# Side-chain swaps in a minibinder against ferredoxin–NADP(+) reductase

The target was ferredoxin–NADP(+) reductase from Gammaproteobacteria.

Target sequence: MTKKEFILILQDSRQIAPAVKHFTFHREDGEACSFIPGQFITLHIPTPEKVLRRSYSIANSTHEASDKIEFAASYVPEGTASDLLFTMQVGDKVTATGPFGRLVLRDEQPNRYIFVATGTGITPYRTMLSELAHRFKQHPCFKVVLLFGVRKPEDLLYRDEFTRFAQKNPWFEFRAYYSRIKLEQRLPYEYEGRVLNAFNEIEPNPKQDIVYLCGNPNMVDEVFSLLINTHSFPSEMVRREKYISSN

Starting binder, a 63-residue minibinder: LDFFDPSDFYPVYKPSSNPNEEKVVFYPKDGDDDDVYYYFYKPKGADIFSDDLYFVFRNDADD

Predicted structure:
Amino acid sequence: MTKKEFILILQDSRQIAPAVKHFTFHREDGEACSFIPGQFITLHIPTPEKVLRRSYSIANSTHEASDKIEFAASYVPEGTASDLLFTMQVGDKVTATGPFGRLVLRDEQPNRYIFVATGTGITPYRTMLSELAHRFKQHPCFKVVLLFGVRKPEDLLYRDEFTRFAQKNPWFEFRAYYSRIKLEQRLPYEYEGRVLNAFNEIEPNPKQDIVYLCGNPNMVDEVFSLLINTHSFPSEMVRREKYISSN
Amino acid sequence: LDFFDPSDFYPVYKPSSNPNEEKVVFYPKDGDDDDVYYYFYKPKGADIFSDDLYFVFRNDADD
Repeated sequence: MTKKEFILILQDSRQIAPAVKHFTFHREDGEACSFIPGQFITLHIPTPEKVLRRSYSIANSTHEASDKIEFAASYVPEGTASDLLFTMQVGDKVTATGPFGRLVLRDEQPNRYIFVATGTGITPYRTMLSELAHRFKQHPCFKVVLLFGVRKPEDLLYRDEFTRFAQKNPWFEFRAYYSRIKLEQRLPYEYEGRVLNAFNEIEPNPKQDIVYLCGNPNMVDEVFSLLINTHSFPSEMVRREKYISSN
Repeated sequence: LDFFDPSDFYPVYKPSSNPNEEKVVFYPKDGDDDDVYYYFYKPKGADIFSDDLYFVFRNDADD
């Protein structure tokens, strides 16, 4: 095992959407899994030809030290990494490195956080919820808007967690945007269209807001451009992380 | 550093389509260019320790 490598043992997996599983691991060495909310790990996935490296944002629901590392992964047809992950059984092992990344909460508190995600790009924000609640308890002077874009309602990840969190915390708003359906009946948090459409109603303010963008590269680029070019955000107030296919 | 092991990888600085940014790609020292699995962008003039970096990484299977 090289420097910084550690072995994860699969403890549990569950399907959370038609093509998405949530995975829970513990370290083989029994050490605590330390991370900063928003960081990612890289799996080293053996194949007959080479070792593939694939990165996943940590999805734990707490910001504190944990005996577990969790992440969500999408299934990709004929994808070697997703085939491995989706066929793993409890007790199976995978080598990892990390944690890495810069999509993290900053020390300075804005007046408002705006979080924008597509697909599994929601997972950094899941890790941030408990830290945000802690910050609000210490200094109750901010709001949060979480904007989550998916194709259809069945693709919405962690729906009950976010809706319950919003019900308990008036300073936190959750919105789900569905790009591929028209809603016959809609819940208060449900919207039609791409997540970018949120900015027709939500007026971003470069003097009050910090924005986080995570997921599909097209979403990240389009929202970034809107904030910079239309709303005059300084680039440092728009934090980003993009998920790509391995091509 | 919190994003690579320098004993195994070396950075290559490349132009970005945004002229105010620079792309930094980490290549394995004895490896295949196909083994690039994440990179980041930094503002021109900033170093690799800047808080203003943003990452692009693979989390889907290779075709």

All structures and binding effects described here were computed, not measured.

## The binder's fourth strand and its neighbors

In step 1, the binder with D52F+F55K was predicted to bind far less avidly than the starting design, the first incumbent. Binder D52, in a loop, had formed a salt bridge with target R239. Binder F55, on the fourth strand, had rested against target F40, G101 and R102 while hydrogen bonding, backbone to backbone, with K242. The variant could not be placed reliably on the target. Losing the salt bridge and putting a positive lysine beside an arginine were both plausible causes.

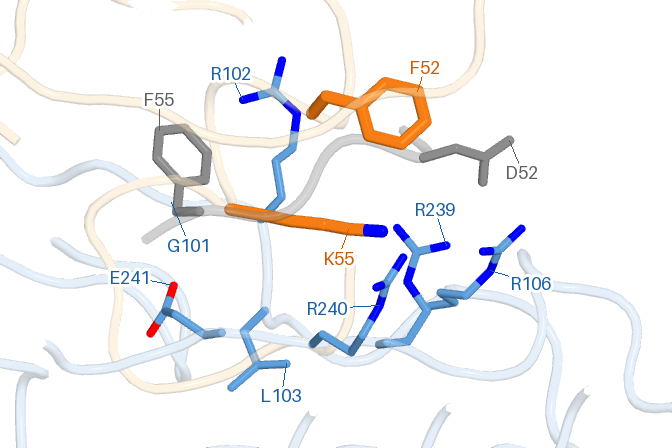
D52F+F55K, laid onto the earlier pose near target R102 and R239, with old side chains gray, new ones orange and target residues blue. Here and below, any dashes link polar atoms that lie close in one sampled model; the discussion ignores those that don't recur across predictions.

When F57P+R58D was modeled in step 2, the complex was destabilized, and its arrangement became uncertain. Binder F57 had nestled among target F40, S55, E241 and Y243, with backbone hydrogen bonds to K242 and I244. Binder R58 had lain along target R54, I244 and S246, its backbone bonded to S55. Proline lacks an amide hydrogen and fits poorly in a strand, so it may have broken this pairing, although the aspartate could also have contributed.

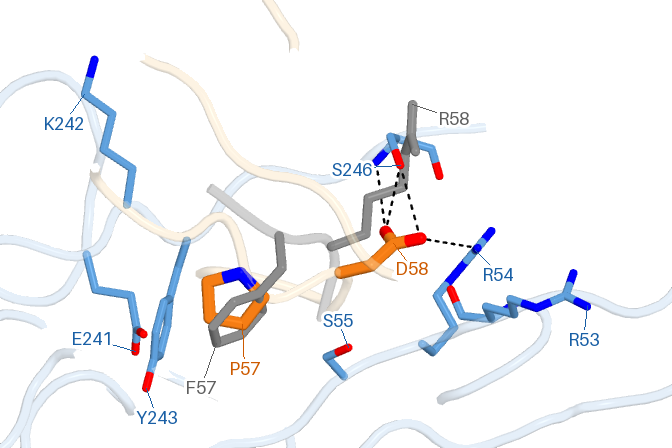
F57P+R58D near target R54, S55, K242 and Y243.

Y38F+L53I, applied in step 3, yielded a binder predicted to be tighter. Binder Y38, on the third strand, had only grazed target T42, S55 and F100, whereas F38 settled against target F40 and F100. In the loop before the fourth strand, I53 touched target R102 as leucine had. Elsewhere, binder F9, D33 and Y37 gained contacts with target F100, K50 and H44, respectively. Removing the hydroxyl probably suited the ring to its aromatic neighbors, but neither swap was tested alone. Both were carried forward in the new incumbent.

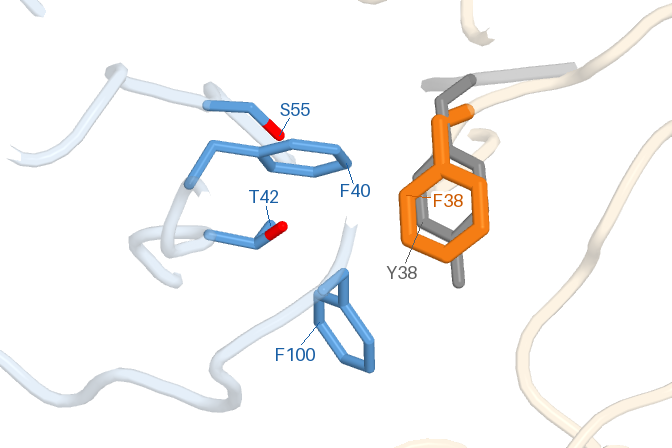
Y38F beside target F40, T42, S55 and F100.

Step 4 brought F57P+R58D to this incumbent. Carrying the pair, the binder was predicted to bind far worse, again without a dependable pose. Binder R58 had been close to the like charge of target R54, so an acid might have seemed attractive there. Any such benefit apparently could not offset the loss of the F57 ring, its amide hydrogen and the long R58 side chain.

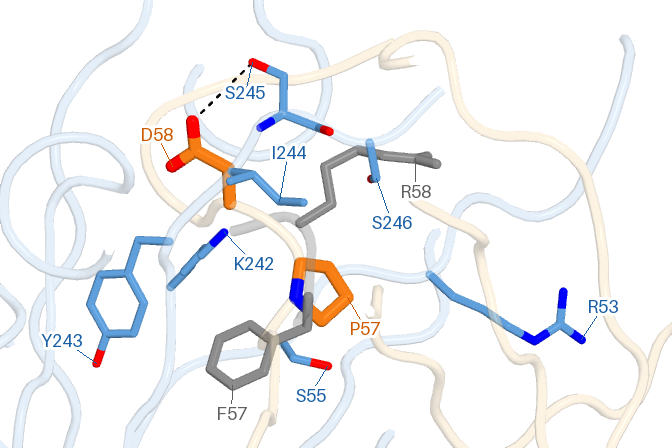
F57P+R58D near target S55, K242, Y243 and I244.

Swapping in F38Y+F57V in step 5 left a far weaker binder, by prediction. No trustworthy complex emerged. The first swap restored the hydroxyl beside target F40 and F100, and the second shrank the side chain lying between target F40 and Y243. Valine suits strands, and the starting design had docked with Y38, so suspicion fell mainly on the missing ring at binder position 57.

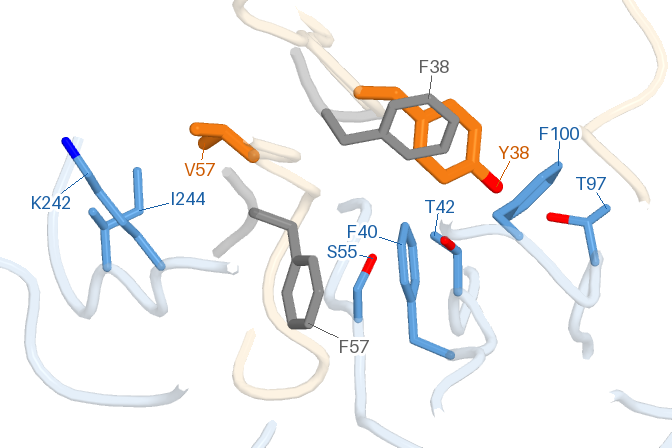
F38Y+F57V, laid onto the earlier pose near target F40, F100, K242 and I244.

## Around target K242 and I244

In step 6, the binder was altered by F9L+V56F, and its predicted grip loosened. Binder L9, in a loop, still met target F100. On the fourth strand, F56 kept valine's contacts with target K242 and I244 and also reached P217. Binder D52 gained a hydrogen bond to target S235, but binder D33 left target K50, and binder D35 lost a salt bridge with target R54. The larger ring may have shifted the binder, or leucine may have matched F100 less well than phenylalanine had.

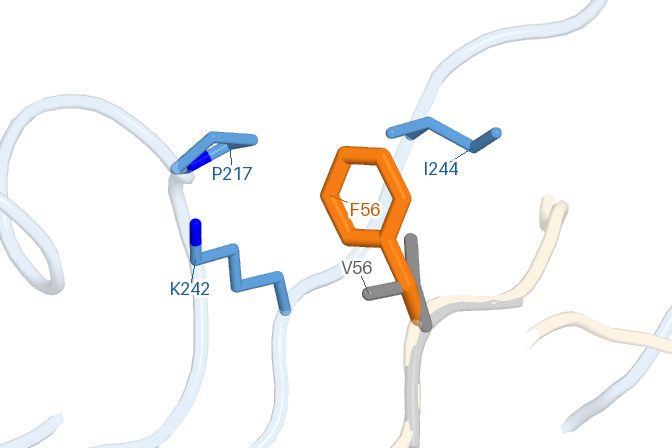
V56F beside target P217, K242 and I244.

In step 7, the binder with D51E+F57N was expected to bind less avidly than the incumbent. Binder E51, in a loop, retained the salt bridge to target R106 and the hydrogen bond to R239, but lost the salt bridge to R239. Binder N57 preserved the ring's neighbors and backbone bonds and added a hydrogen bond to target E241. Binder D35 traded its salt bridge from target R54 to R53. A small polar amide probably filled the space by target F40 and Y243 less well than a ring, though the longer acid could have shared the blame.

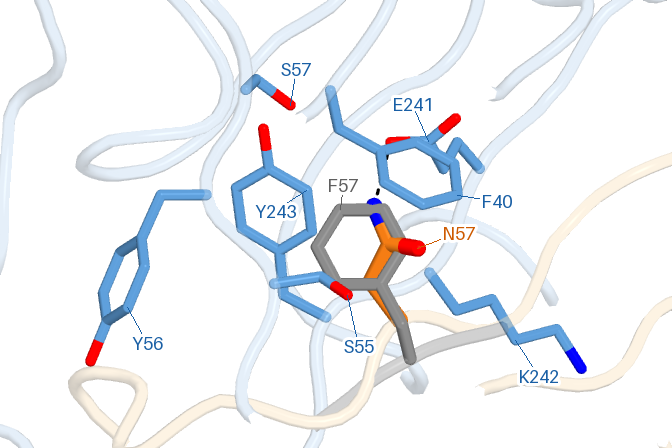
F57N among target F40, S55, E241 and Y243.

When V56Y+R58E was modeled in step 8, the complex was greatly destabilized, with no well-defined docking. Binder V56 had fitted against target K242 and I244, and binder R58 against target R54 and I244. This echoed earlier setbacks involving a ring at position 56 or an acid at 58, but the two effects could not be separated.

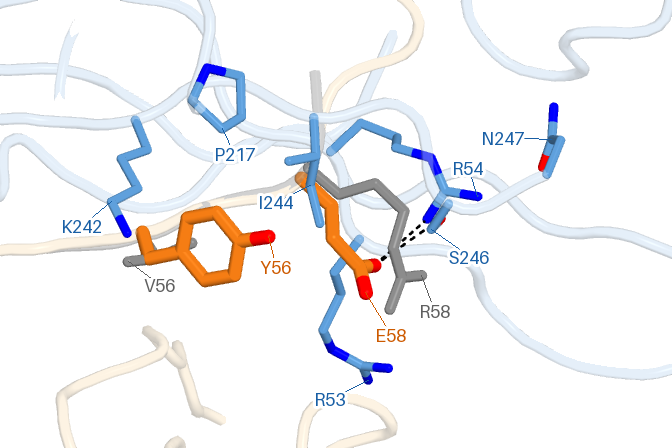
V56Y+R58E near target R54, P217, K242 and I244.

## The binder's loops and the flanks of the interface

D2P+N20D, applied in step 9, yielded a tighter binder in the calculations. Neither loop position touched the target steadily before or after, and the contact gained lay elsewhere, between binder D35 and target K50. The contacts did not explain the result. Proline might have stiffened the N terminus, or the acid might have improved the binder's local structure. Both swaps passed into the new incumbent.

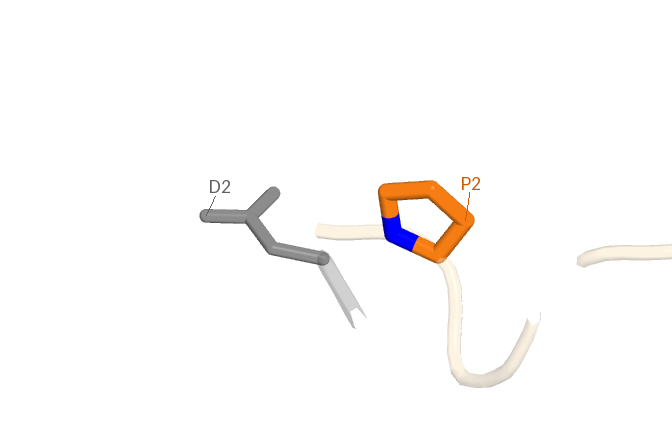
D2P, with the old binder laid onto the new pose and no target residue close enough to be drawn.

Carrying D51E+F55H in step 10, the binder was predicted to bind far worse than the incumbent, and its position on the target was unresolved. Binder D51 had formed a salt bridge with target R102 and a hydrogen bond with R239. Because E51 had been compatible with docking in step 7, histidine was the likelier culprit. Like lysine in step 1, it put a more polar group where phenylalanine had covered target F40, G101 and R102.

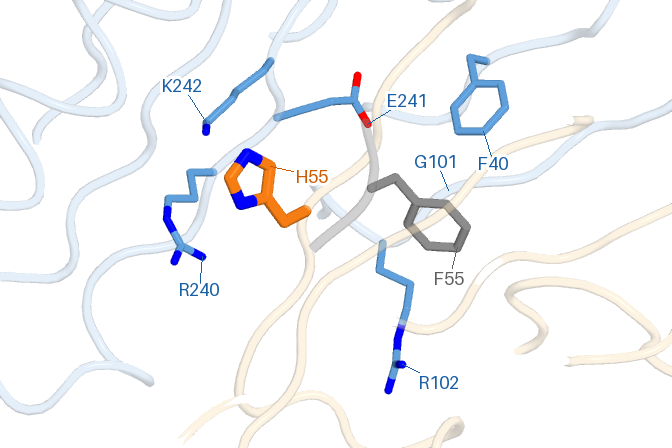
F55H near target F40, G101 and R102.

Swapping in I53M in step 11 left a binder predicted to be weaker. Methionine still leaned on target R102, but binder D33 lost its contacts with target K50 and V51, and binder D34 parted from target R53. Binder D35 gained a hydrogen bond to that arginine. The compact, branched isoleucine may have held its loop more firmly than the flexible methionine.

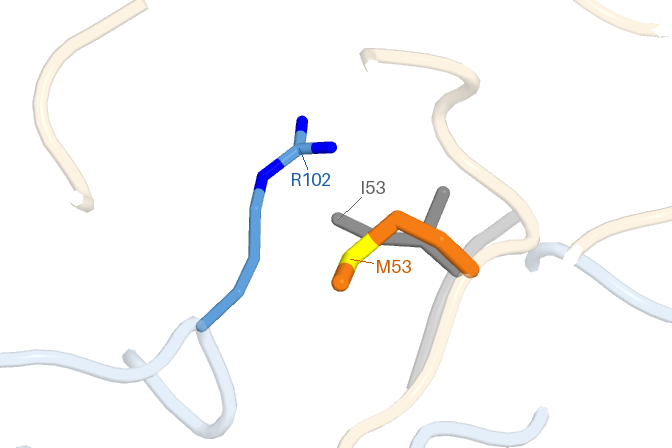
I53M beside target R102.

In step 12, the binder was altered by Y39S+Y54S, and its predicted grip stayed about the same. On the third strand, S39 gave up tyrosine's contact with target I244, while on the fourth, S54 still touched target R240. Binder D52 gained a salt bridge with target R239, and binder V36 and F55 reached target N247 and E241. Hydrogen bonds from binder D33 and D60 disappeared. These tyrosines seemed dispensable, perhaps because the gains offset the losses, but the incumbent was retained.

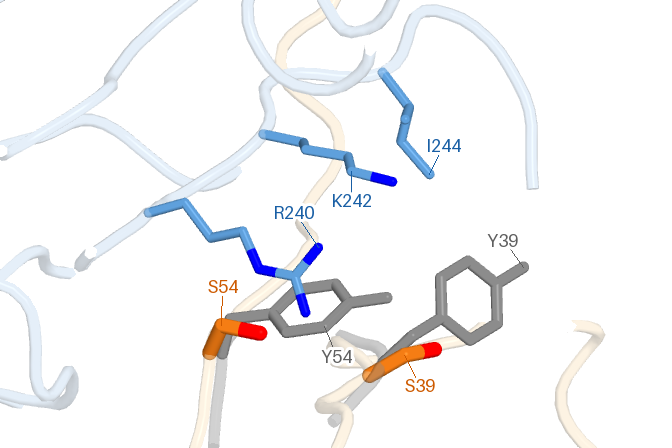
Y39S+Y54S near target R240, K242 and I244.

In step 13, the binder with D8Q was expected to bind less avidly than the incumbent. This loop residue touched target K4 in both forms, but glutamine had no negative charge to complement the lysine. Binder D33 and D34 also lost contacts with target K50, V51 and R53, although binder D35 gained a hydrogen bond to the R53 backbone. Weaker electrostatic attraction was a reasonable explanation.

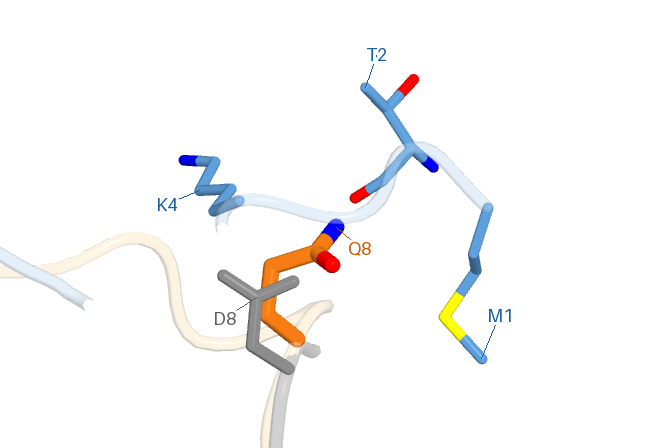
D8Q near target M1, T2 and K4.

## Along target residues 50–56

When R58G was modeled in step 14, the complex was destabilized. Glycine kept the backbone hydrogen bond with target S55 but surrendered the side-chain contacts with R54, I244 and S246. Binder D33 and D34 also lost interactions with target V51 and R53. This single swap suggested that arginine's long side chain, and perhaps its steadying of the strand, outweighed any repulsion from target R54, in keeping with the aspartate and glutamate variants.

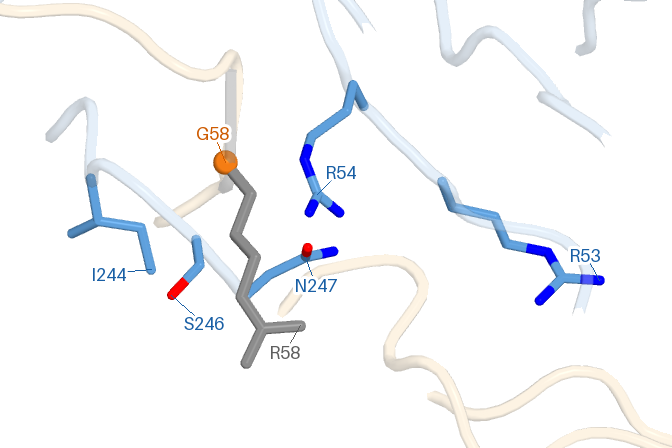
R58G near target R54, I244 and S246.

N59L, applied in step 15, yielded a binder predicted to be looser. Just beyond the fourth strand, leucine kept asparagine's contacts with target Y56 and Y243 and its backbone bond with I244. Binder D51 gained a salt bridge with target R239, while binder D35 left target K50 and binder Y37 lost a hydrogen bond to target H44. The local contacts offered no clear explanation, but added hydrophobicity brought no advantage.

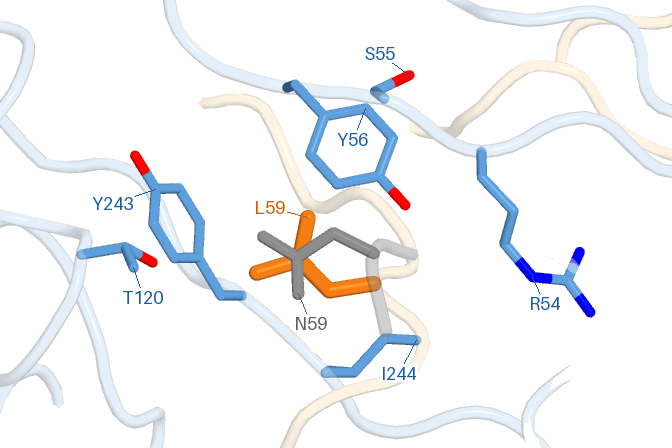
N59L beside target Y56, Y243 and I244.

Carrying F40L in step 16, the binder was predicted to bind better than the incumbent. This third-strand position of the binder had no steady contact with the target as either residue. Binder D35 gained a hydrogen bond to the backbone of target R53, and binder D51 a salt bridge with target R239, while binder D33 and D34 lost interactions with target V51 and R53. Similar shifts had accompanied setbacks, so the benefit may instead have come from packing within the binder. The variant became the incumbent.

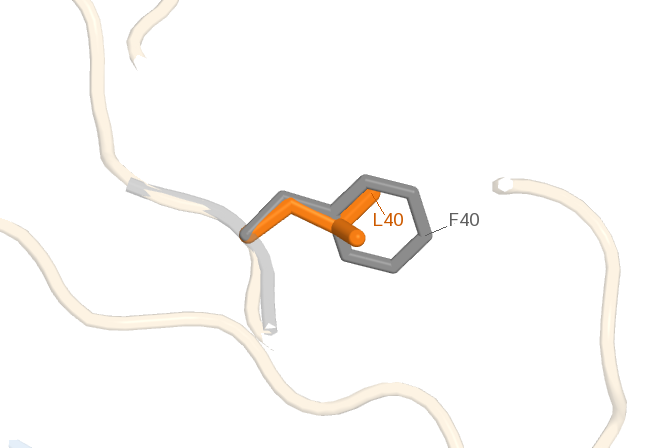
F40L, with no target residue close enough to be drawn.

Swapping in F9V+D35Y in step 17 left a binder predicted to be far weaker. Binder V9 scarcely reached target F100. Binder D35, in a loop, had touched target L52 and hydrogen bonded with R53, whereas Y35 merely rested against R53. Binder F3 gained contacts with target G101, but binder Y39 and F55 lost theirs with target I244 and R102, respectively. Reduced aromatic contact and the lost hydrogen bonds probably both mattered, though neither swap was isolated.

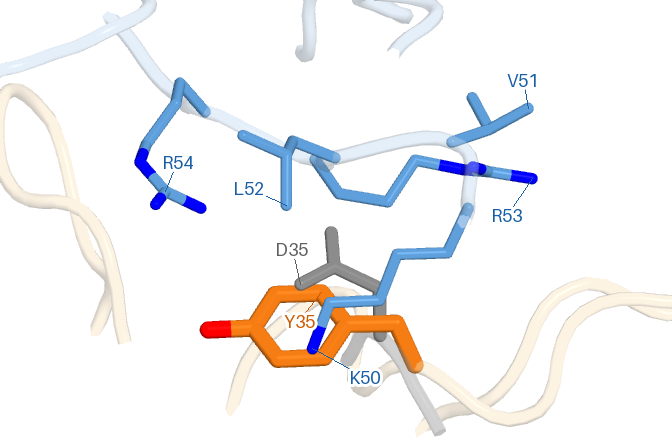
D35Y near target K50, L52 and R53.

## The interface as a whole

The best design was the incumbent from step 16, carrying D2P+N20D+Y38F+F40L+L53I. It was predicted to bind far better than the starting design, and its interface was modeled with confidence.

Final sequence: LPFFDPSDFYPVYKPSSNPDEEKVVFYPKDGDDDDVYFYLYKPKGADIFSDDIYFVFRNDADD

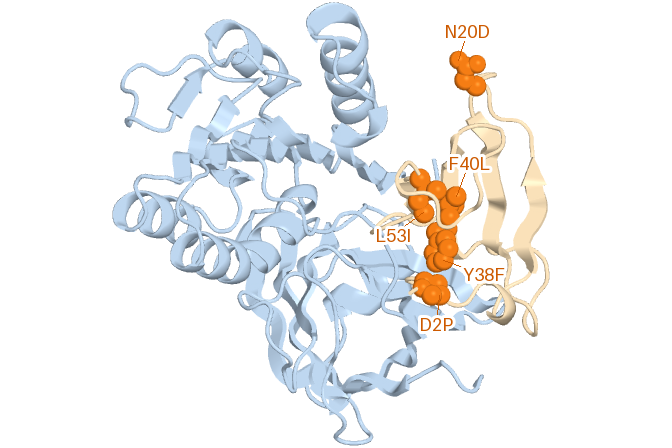
The final complex, with the target pale blue, the binder pale orange and side chains that differ from the start as orange spheres.

The predictions favored a binder whose residues 55–59 paired through their backbone with target K242, I244 and S55. Along this stretch, they favored phenylalanines at 55 and 57 against target F40, a compact valine at 56, a long arginine at 58 and asparagine at 59. Binder F9 and F38 supplied further rings against target F100, and isoleucine suited position 53 beside target R102. Around these nonpolar contacts, binder D8 complemented target K4, binder D35 hydrogen bonded with target R53, and binder D51 engaged target R102, R106 and R239.

The predictions disfavored polar residues at binder position 55, proline or smaller residues at 57, rings at 56, acids or glycine at 58, smaller side chains at 9, and loss of the acids at 8 and 35. Many of these lessons came from paired swaps and remained tentative. The evidence was most direct for keeping D8, I53, R58 and N59 and for choosing leucine at binder position 40, away from the target surface.